# Reading an antibody interface with an archaeal lyase

The target is a lyase from Nitrosopumilaceae, possibly a single domain of it.

Target sequence: MNGFLFLISLLVLSTGIAYAQPLDQIHSQITSNDDISAVIQLDWNYDELVKKYEIGCVSCIPNTSYFSTETSFNLKNVTAFPNSSYAMLYIIAYDSNDEIIDAKQILVDIKS

Starting antibody Fv, numbered sequentially along each chain: VH: EVQLVESGGGLVQPGGSLKLSCAASGFTFSYYYIHWVRQASGKGLEWVGRINNKAGGSATAYAASMRGRLTISRDDSKNTAFLQMNSLKSDDTAMYYCVIVIEGNQKQWGQGTLVTVSS VL: DIVMTQSPLSLSVTPGEPASISCRSSQSLYDDLDNGSLEWYLQKPGQSPQPLIYLYYKLASGVPDRFSGSGSGTDFTLKIIRVEAEDAGTYYCMQSGFPRFTFGQGTRLEIK

Folding the sequences together gives this model.
Amino acid sequence: MNGFLFLISLLVLSTGIAYAQPLDQIHSQITSNDDISAVIQLDWNYDELVKKYEIGCVSCIPNTSYFSTETSFNLKNVTAFPNSSYAMLYIIAYDSNDEIIDAKQILVDIKS
Amino acid sequence: EVQLVESGGGLVQPGGSLKLSCAASGFTFSYYYIHWVRQASGKGLEWVGRINNKAGGSATAYAASMRGRLTISRDDSKNTAFLQMNSLKSDDTAMYYCVIVIEGNQKQWGQGTLVTVSS
Amino acid sequence: DIVMTQSPLSLSVTPGEPASISCRSSQSLYDDLDNGSLEWYLQKPGQSPQPLIYLYYKLASGVPDRFSGSGSGTDFTLKIIRVEAEDAGTYYCMQSGFPRFTFGQGTRLEIK
């Protein structure tokens, strides 16, 4: 069993065969926008290997960070970078050992 | 002007404890995450942990290598963050910096405070 | 943690010649829009790190235009068109797309 799992992991790396990662399919939706800040609904697929997620906004002032065990999150008070129309969000997926198994950044256009 | 000043470094024996301070001015301290980064002499930079802002419940996160030996705290009324280090080892000898994230995801660094762990 | 790998670890350059330093991240940072949260720092002896590049390509305040940054996904590059004596020191990449910063090992640049 361990040798088989080792081989599968090695084959994915060496052959370029992509297995679905926990955060491969992130959907974002602006649910409110008042020209100062936005509310962003995020959702993604369940993965049994993920113990928890960290979700936040790096463009926001102040920055934000939250932990959740759910596959969706409603991120409030999202702001874009000062000289950009984009807000930069992130999600980190952690396994049962608190090790990162996937991480994605999400750019959302909140200023037309 | 934004300023971060670390203090509390010094010489300590292995197994000892030390508490570092990061005093801040020139911004609304309670809004900002405070990060700690260290650098051993002649070595690279290593993030050791952070404390979230007041709105984030002042939650902490630590590098895996540091878990269990460090405690980061903050006193927003004094514009100061703290790094409590316990069970110190010789490889904890390093310059310790506090760092904040400012506009445009840019960083402001303090000058650092030196911790020496030696018999 | 997200591992940042720099190459080379040491570089010796004749004044006026170009220099190039690579940084690779273990996780994709910004695939779709080339808006990275990769930064470059120069550290001279006895000093704290000083910013060179943020968002992988933008020059920090006061940085001369002989410095440039580029890259996408997992692969990032710092270039110096014509190296000057004041450029000597150790260069670090850092990812800050997630508020768990990680650094490359550093590249020591020496002037011949």

Nothing here comes from a binding experiment: every structure and outcome is a computed prediction.

## 1. Light-chain D32N/P99G

Asp32 in CDR-L1 has no lasting contact with the target, while Pro99 in CDR-L3 rests against target Tyr90. What happens when one loses its charge and the other its ring?

Result: The pair is predicted to stabilize the complex, and this design becomes the incumbent. Asn32 makes no lasting contact either, and Gly99 only grazes target Glu54 and Tyr90. The contacts do not explain the gain. Glycine may let the loop settle differently, but neither replacement is tested alone.

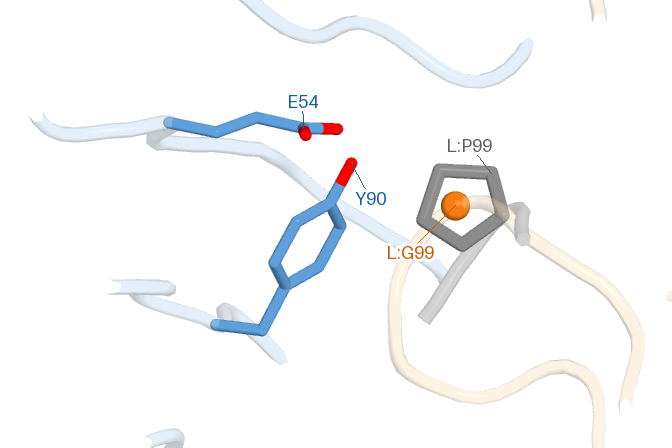
Light-chain P99G near target Glu54 and Tyr90, with the old side chain gray, the new one orange and target residues blue. Each close-up shows one of several predicted models, with close polar atoms joined by dashes; a bond that most other predictions lack is treated as absent in the text.

## 2. Heavy-chain N105A with light-chain G97R

Heavy-chain Asn105 in CDR-H3 brushes target Val58 and Phe81. Light-chain Gly97 in CDR-L3 hydrogen-bonds through its backbone to target Gln105. How does the interface respond to shortening the first and lengthening the second?

Result: By the model, this design is far less likely to bind, and it cannot be placed reliably. Arginine may not fit where glycine brings the backbone close to the target, though the alanine could also contribute.

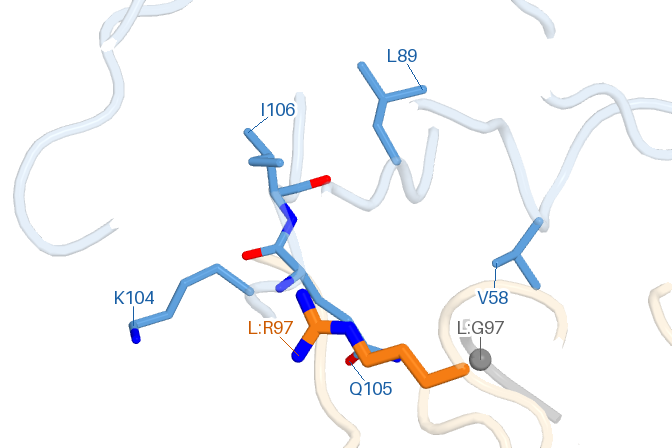
Light-chain G97R laid onto the earlier design's pose, with target Val58, Leu89, Lys104, Gln105 and Ile106.

## 3. Heavy-chain A55V with light-chain S37Q

Heavy-chain Ala55 in CDR-H2 lightly touches target Tyr66, and light-chain Ser37 in CDR-L1 hydrogen-bonds to target Gln105. What do larger side chains do here?

Result: The pair is computed to be strongly unfavorable, and the binding geometry becomes uncertain. Glutamine can also hydrogen-bond, but it may overshoot a partner that suits serine's short reach. Crowding by the branched valine is another possibility.

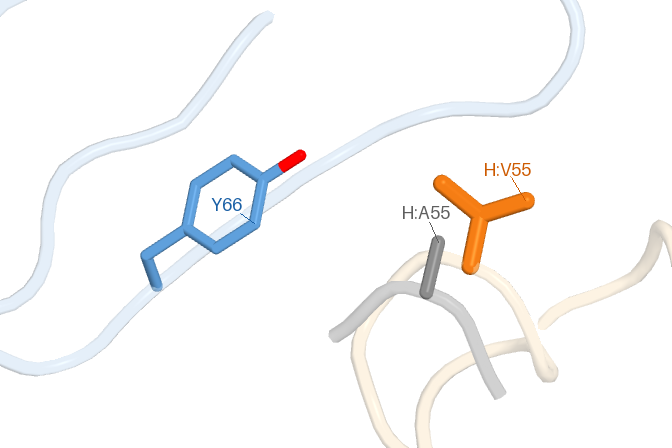
Heavy-chain A55V laid onto the earlier design's pose, beside target Tyr66.

## 4. Heavy-chain Y32V with light-chain N35S

Heavy-chain Tyr32 in CDR-H1 lies against target Pro62, and light-chain Asn35 in CDR-L1 against target Phe81 and Leu107. What follows if both shrink?

Result: Binding is predicted to be much weaker, with no dependable arrangement of the complex. Aromatic rings stack well on proline, and both shorter side chains may fall short of the old partners. Their separate effects are unknown.

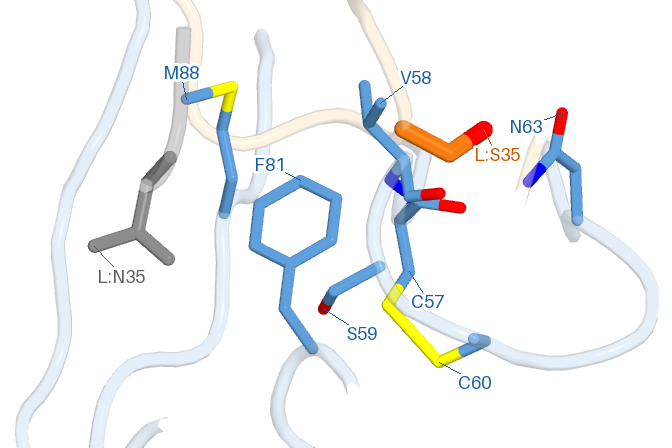
Light-chain N35S laid onto the earlier design's pose, with target residues including Val58, Phe81 and Met88.

## 5. Heavy-chain Y31D with light-chain Y30V

Heavy-chain Tyr31 in CDR-H1 just reaches target Pro62, while light-chain Tyr30 in CDR-L1 sits against target Gln105 and Leu107. What comes of exchanging these rings for aspartate and valine?

Result: The design is predicted to bind far more tightly and takes over as the incumbent. Asp31 makes fuller contact with Pro62, and Val30 stays against Gln105. Compact side chains may let both loops seat more comfortably, but the credit belongs to the pair.

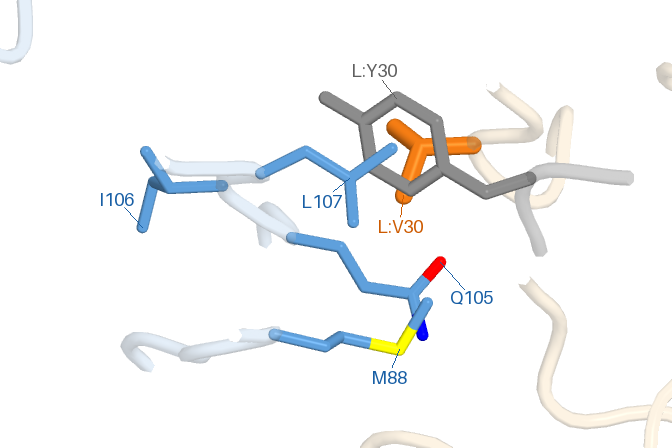
Light-chain Y30V with target Met88, Gln105, Ile106 and Leu107.

## 6. Heavy-chain N52L/V101Q

Asn52 in CDR-H2 skims target Ser65 and Phe67, and Val101 in CDR-H3 nestles against target Asn63. What if the polar position turns hydrophobic and the hydrophobic one polar?

Result: These replacements are predicted to destabilize the complex greatly. Leu52 lies against Ser65, and Gln101 hydrogen-bonds to Asn63 and the backbone of target Val58. Elsewhere, heavy-chain Arg50 loses its hydrogen bond to Ser65, heavy-chain Glu103 leaves target Pro82, and heavy-chain Asn105 shifts from Val58 to target Phe81. The new bonds seem to come at the expense of the surrounding fit.

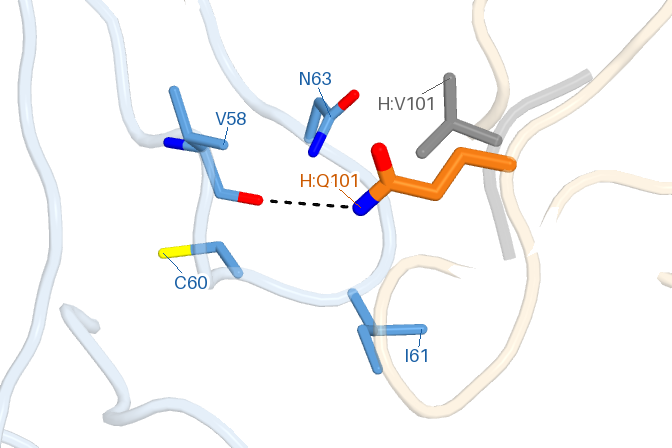
Heavy-chain V101Q with target Val58, Cys60, Ile61 and Asn63.

## 7. Light-chain F98Y/R100Y

In CDR-L3, Phe98 covers a patch of target strands made of Tyr90, Ile92, Ala103, Lys104 and Gln105. Arg100 leans on target Ile100. How does tyrosine fare at both positions?

Result: The model makes this design less likely to bind. Tyr100 retains Ile100, but Tyr98 loses Tyr90 and Ile92, and heavy-chain Tyr32 leaves target Pro62. The added hydroxyl may suit this largely nonpolar patch poorly, although removing the arginine could matter too.

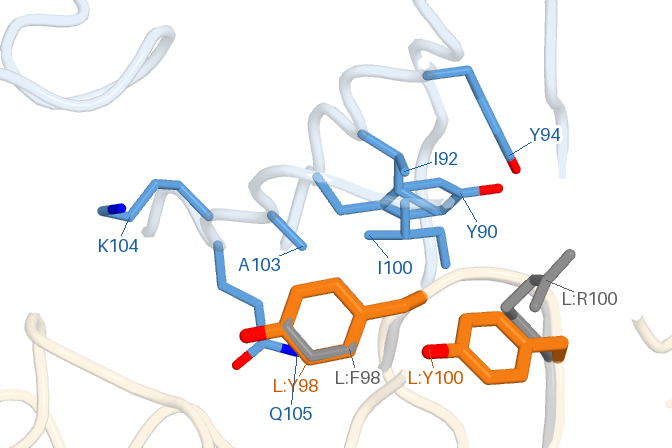
Light-chain F98Y/R100Y with target residues including Tyr90, Ile92, Ile100, Ala103 and Gln105.

## 8. Light-chain F98L

Phe98 spans the same patch, from target Tyr90 and Ile92 across to Gln105. What does leucine, hydrophobic but not aromatic, do there?

Result: The replacement is computed to be unfavorable. Leu98 keeps target Tyr90, Ala103 and Gln105 but loses Ile92 and Lys104, while light-chain Ser37 gains contact with target Met88. This single change suggests that the ring's broad, flat shape matters as well as its hydrophobicity.

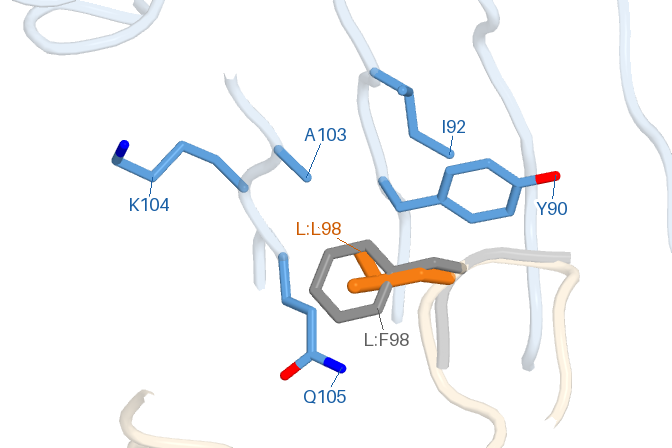
Light-chain F98L with target Tyr90, Ile92, Ala103, Lys104 and Gln105.

## 9. Heavy-chain V101Y

Val101 in CDR-H3 sits against target Asn63. What is the effect of an aromatic ring in its place?

Result: Predicted binding weakens sharply. Tyr101 still meets Asn63, and light-chain Asn32 gains target Leu107, so the contacts do not account for the drop. Taken with the glutamine in design 6, it suggests that this position suits a compact side chain.

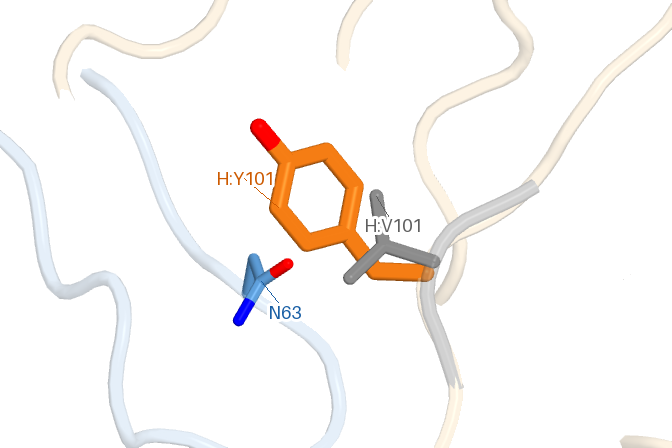
Heavy-chain V101Y beside target Asn63.

## 10. Light-chain V30L/G99W

Val30 in CDR-L1 rests on target Gln105, and Gly99 in CDR-L3 grazes target Glu54 and Tyr90. How does added hydrophobic bulk play out?

Result: A large destabilization is predicted. Trp99 reaches target Val58, Asn63 and Tyr90, and heavy-chain Tyr33 gains a hydrogen bond to target Ser65. However, Leu30 only brushes Gln105, and light-chain Gly97 loses its backbone bond to that residue. Heavy-chain Tyr32 and Asn105 also part from target Pro62 and Val58, respectively. The extra bulk may push neighboring loops out of position.

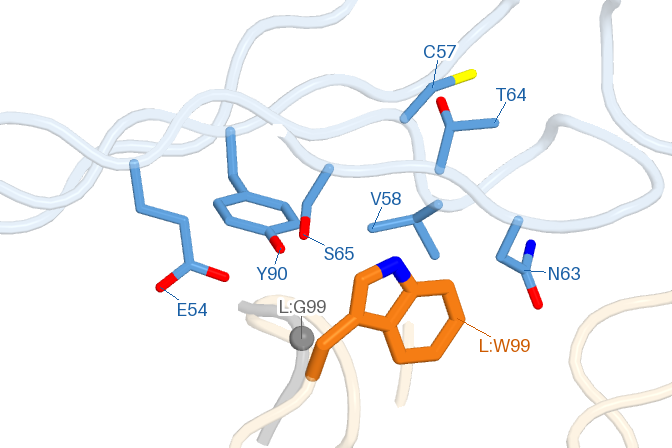
Light-chain G99W with target residues including Glu54, Val58, Asn63 and Tyr90.

## 11. Light-chain G36E

Gly36 in CDR-L1 has glancing contact with target Phe81 and Met88. What does a glutamate bring?

Result: This design is predicted to bind more weakly. Glu36 finds no stable partner on the target. A carboxylate is probably a poor match for these nonpolar neighbors, and the loop may also depend on glycine's backbone freedom.

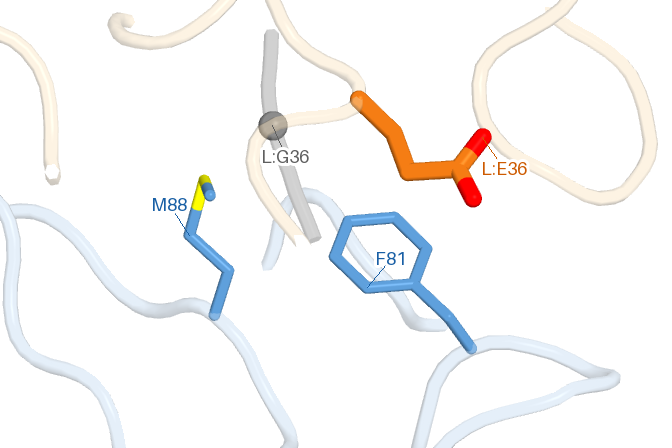
Light-chain G36E near target Phe81 and Met88.

## 12. Light-chain G99F/R100F

In CDR-L3, Gly99 lightly touches target Glu54 and Tyr90, and Arg100 contacts target Ile100. What happens with phenylalanine at both?

Result: The pair is computed to be highly unfavorable. Phe99 spreads over target Val58, Asn63, Thr64, Ser65 and Tyr90, and Phe100 keeps Ile100. Yet the hydrogen bonds from heavy-chain Arg50 to Ser65 and from light-chain Gly97 to target Gln105 disappear, as does heavy-chain Tyr32's contact with target Pro62. As in design 10, a large ring at 99 seems to displace established contacts, though neither design isolates it.

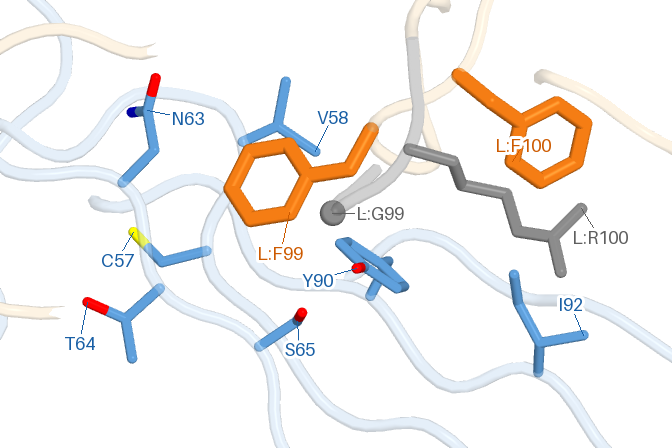
Light-chain G99F/R100F with target residues including Val58, Asn63, Thr64, Ser65 and Tyr90.

## 13. Light-chain K58Y/F98V

Lys58 in CDR-L2 skims target Pro82, while Phe98 in CDR-L3 covers the patch around target Tyr90 and Ile92. What if the first gains a ring and the second gives one up?

Result: Binding becomes much less likely by the model, which settles on no trustworthy placement. Valine is smaller even than the leucine of design 8 and probably leaves more of the patch uncovered. Tyr58 may add to the loss.

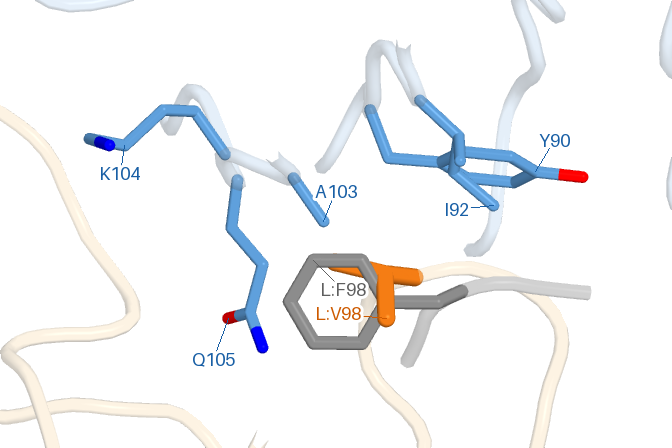
Light-chain F98V with target Tyr90, Ile92, Ala103, Lys104 and Gln105.

## 14. Heavy-chain Y33F

Tyr33 in CDR-H1 lies along target Asn63, Thr64 and Ser65 and hydrogen-bonds to the Ser65 backbone. What does removing its hydroxyl do?

Result: The replacement is predicted to stabilize the complex, making this design the incumbent. Phe33 keeps the same neighbors without the hydrogen bond, while heavy-chain Glu103 loses contact with target Ile61. The ring appears to be what counts, perhaps because the bond did not repay the cost of taking the hydroxyl out of water.

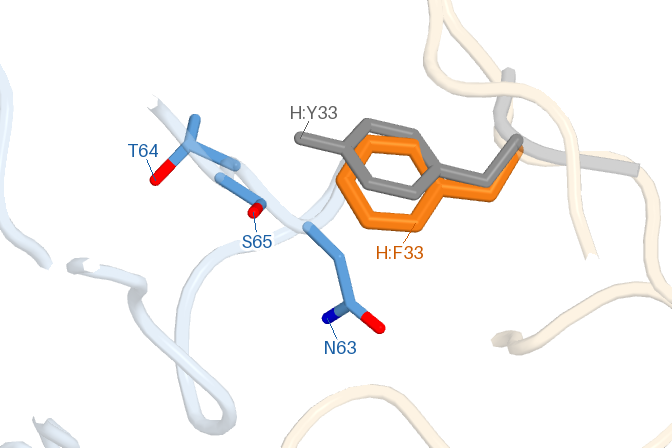
Heavy-chain Y33F with target Asn63, Thr64 and Ser65.

## 15. Heavy-chain G56S/N105G

Gly56 in CDR-H2 brushes target Ser65 and Tyr66, and Asn105 in CDR-H3 rests against target Val58. What follows when one gains a side chain and the other loses its own?

Result: The model predicts far weaker binding. Ser56 hydrogen-bonds to the Ser65 backbone, but Gly105 has no lasting contact. Heavy-chain Val101 leaves target Asn63, heavy-chain Glu103 moves from target Pro82 to Ile61, and light-chain Asn32 leaves target Tyr86. Light-chain Val30 and Arg100 pick up target Met88 and Tyr94, respectively. Losing the asparagine may unsettle CDR-H3.

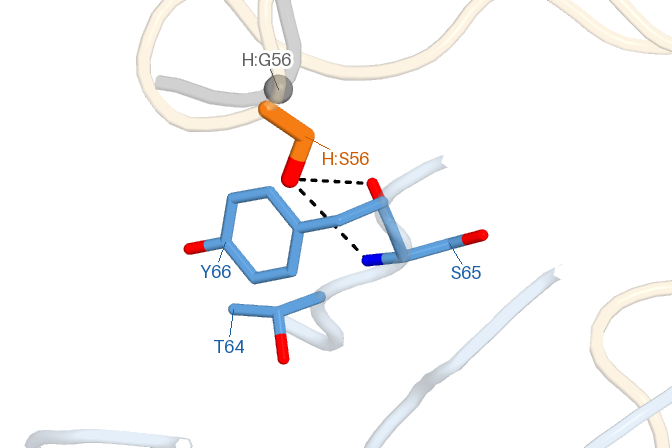
Heavy-chain G56S with target Thr64, Ser65 and Tyr66.

## 16. Heavy-chain G56S with light-chain F98L

Heavy-chain Gly56 again starts in light contact with target Ser65 and Tyr66, and light-chain Phe98 on the patch around target Tyr90. How do serine and leucine behave together?

Result: The combination is computed to be unfavorable. Ser56 bonds to the Ser65 backbone, and Leu98 again misses target Ile92 and Lys104. Heavy-chain Asp31 loses target Pro62, and light-chain Val30 loses target Leu107 and its backbone bond to target Gln105. The outcome resembles F98L alone, hinting that serine offers no rescue and that N105G contributed to the steeper drop in design 15.

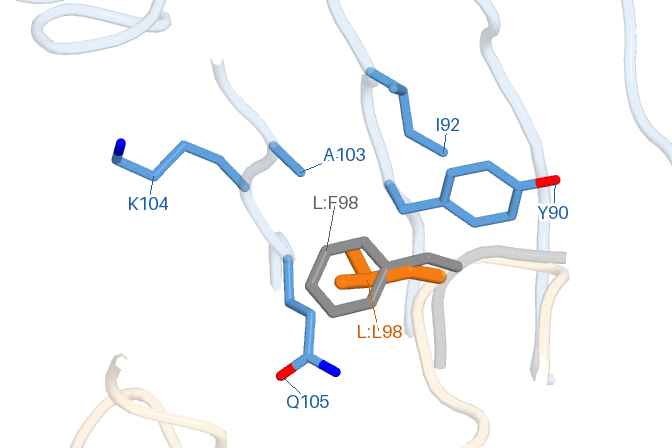
Light-chain F98L with target Tyr90, Ile92, Ala103, Lys104 and Gln105.

## 17. Heavy-chain R50L with light-chain S96Q

Heavy-chain Arg50 in CDR-H2 forms a salt bridge with target Glu54 and a hydrogen bond to target Ser65. Light-chain Ser96 in CDR-L3 grazes target Val58. What do leucine and glutamine make of these sites?

Result: The pair is predicted to destabilize the complex severely. Leu50 makes no lasting contact, and Gln96 still only grazes Val58. Light-chain Arg100 takes over the bridge to Glu54 and bonds to target Tyr94, but heavy-chain Asp31, Glu103 and Asn105 lose target Pro62, Pro82 and Val58, respectively. A charge supplied from elsewhere apparently cannot stand in for Arg50, though Gln96 may share the blame.

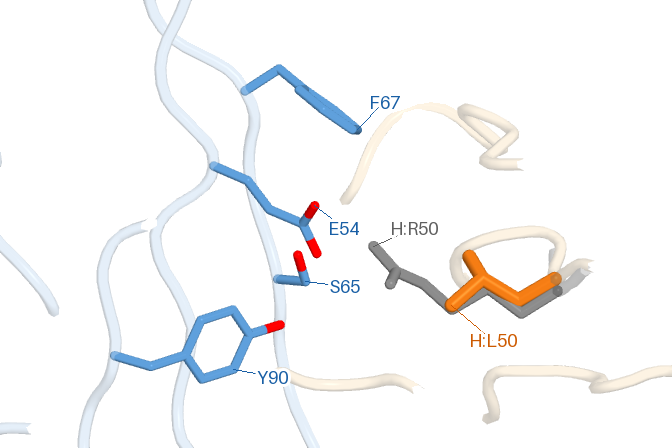
Heavy-chain R50L with target Glu54, Ser65, Phe67 and Tyr90.

## The overall best design

Design 14 is the best overall, carrying heavy-chain Y31D/Y33F and light-chain Y30V/D32N/P99G. It is predicted to bind far more tightly than the starting antibody, with a confidently modelled interface.

Final sequence: VH: EVQLVESGGGLVQPGGSLKLSCAASGFTFSDYFIHWVRQASGKGLEWVGRINNKAGGSATAYAASMRGRLTISRDDSKNTAFLQMNSLKSDDTAMYYCVIVIEGNQKQWGQGTLVTVSS VL: DIVMTQSPLSLSVTPGEPASISCRSSQSLVDNLDNGSLEWYLQKPGQSPQPLIYLYYKLASGVPDRFSGSGSGTDFTLKIIRVEAEDAGTYYCMQSGFGRFTFGQGTRLEIK

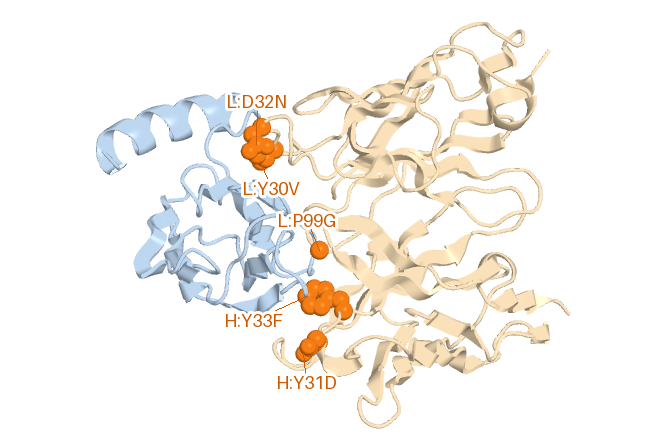
The whole final complex, with the target pale blue, the binder pale orange and side chains that differ from the start as orange spheres.

## What this target wants from a binder

On the target strands around Tyr90, Ile92 and Ala103, the predictions favor a broad, nonpolar ring: phenylalanine at light-chain 98. Beside it, they favor designs that keep light-chain Gly97, Ser37 and Val30, all hydrogen-bonded to target Gln105, with light-chain Asn32 and Asn35 covering target Tyr86, Leu107 and Phe81.

Along target Pro62 to Ser65, they favor phenylalanine at heavy-chain 33 and compact valine at heavy-chain 101. The preferred design also has heavy-chain Asp31 against Pro62, heavy-chain Asn105 against target Val58, and heavy-chain Arg50 linking target Glu54 and Ser65. Its heavy-chain Asn52 and Asn53 bond to the target backbone, and heavy-chain framework Arg67 pairs with target Glu99, a contact no replacement tests.

The predictions disfavor glutamate at light-chain 36, smaller aliphatic side chains at light-chain 98 and tyrosine at heavy-chain 101. On the less certain evidence of paired replacements, they also disfavor bulk at light-chain 97 and 99 and the loss of heavy-chain Arg50 or Asn105. Above all, they favor side chains that preserve the existing fit over those that gain a new contact by displacing their neighbors.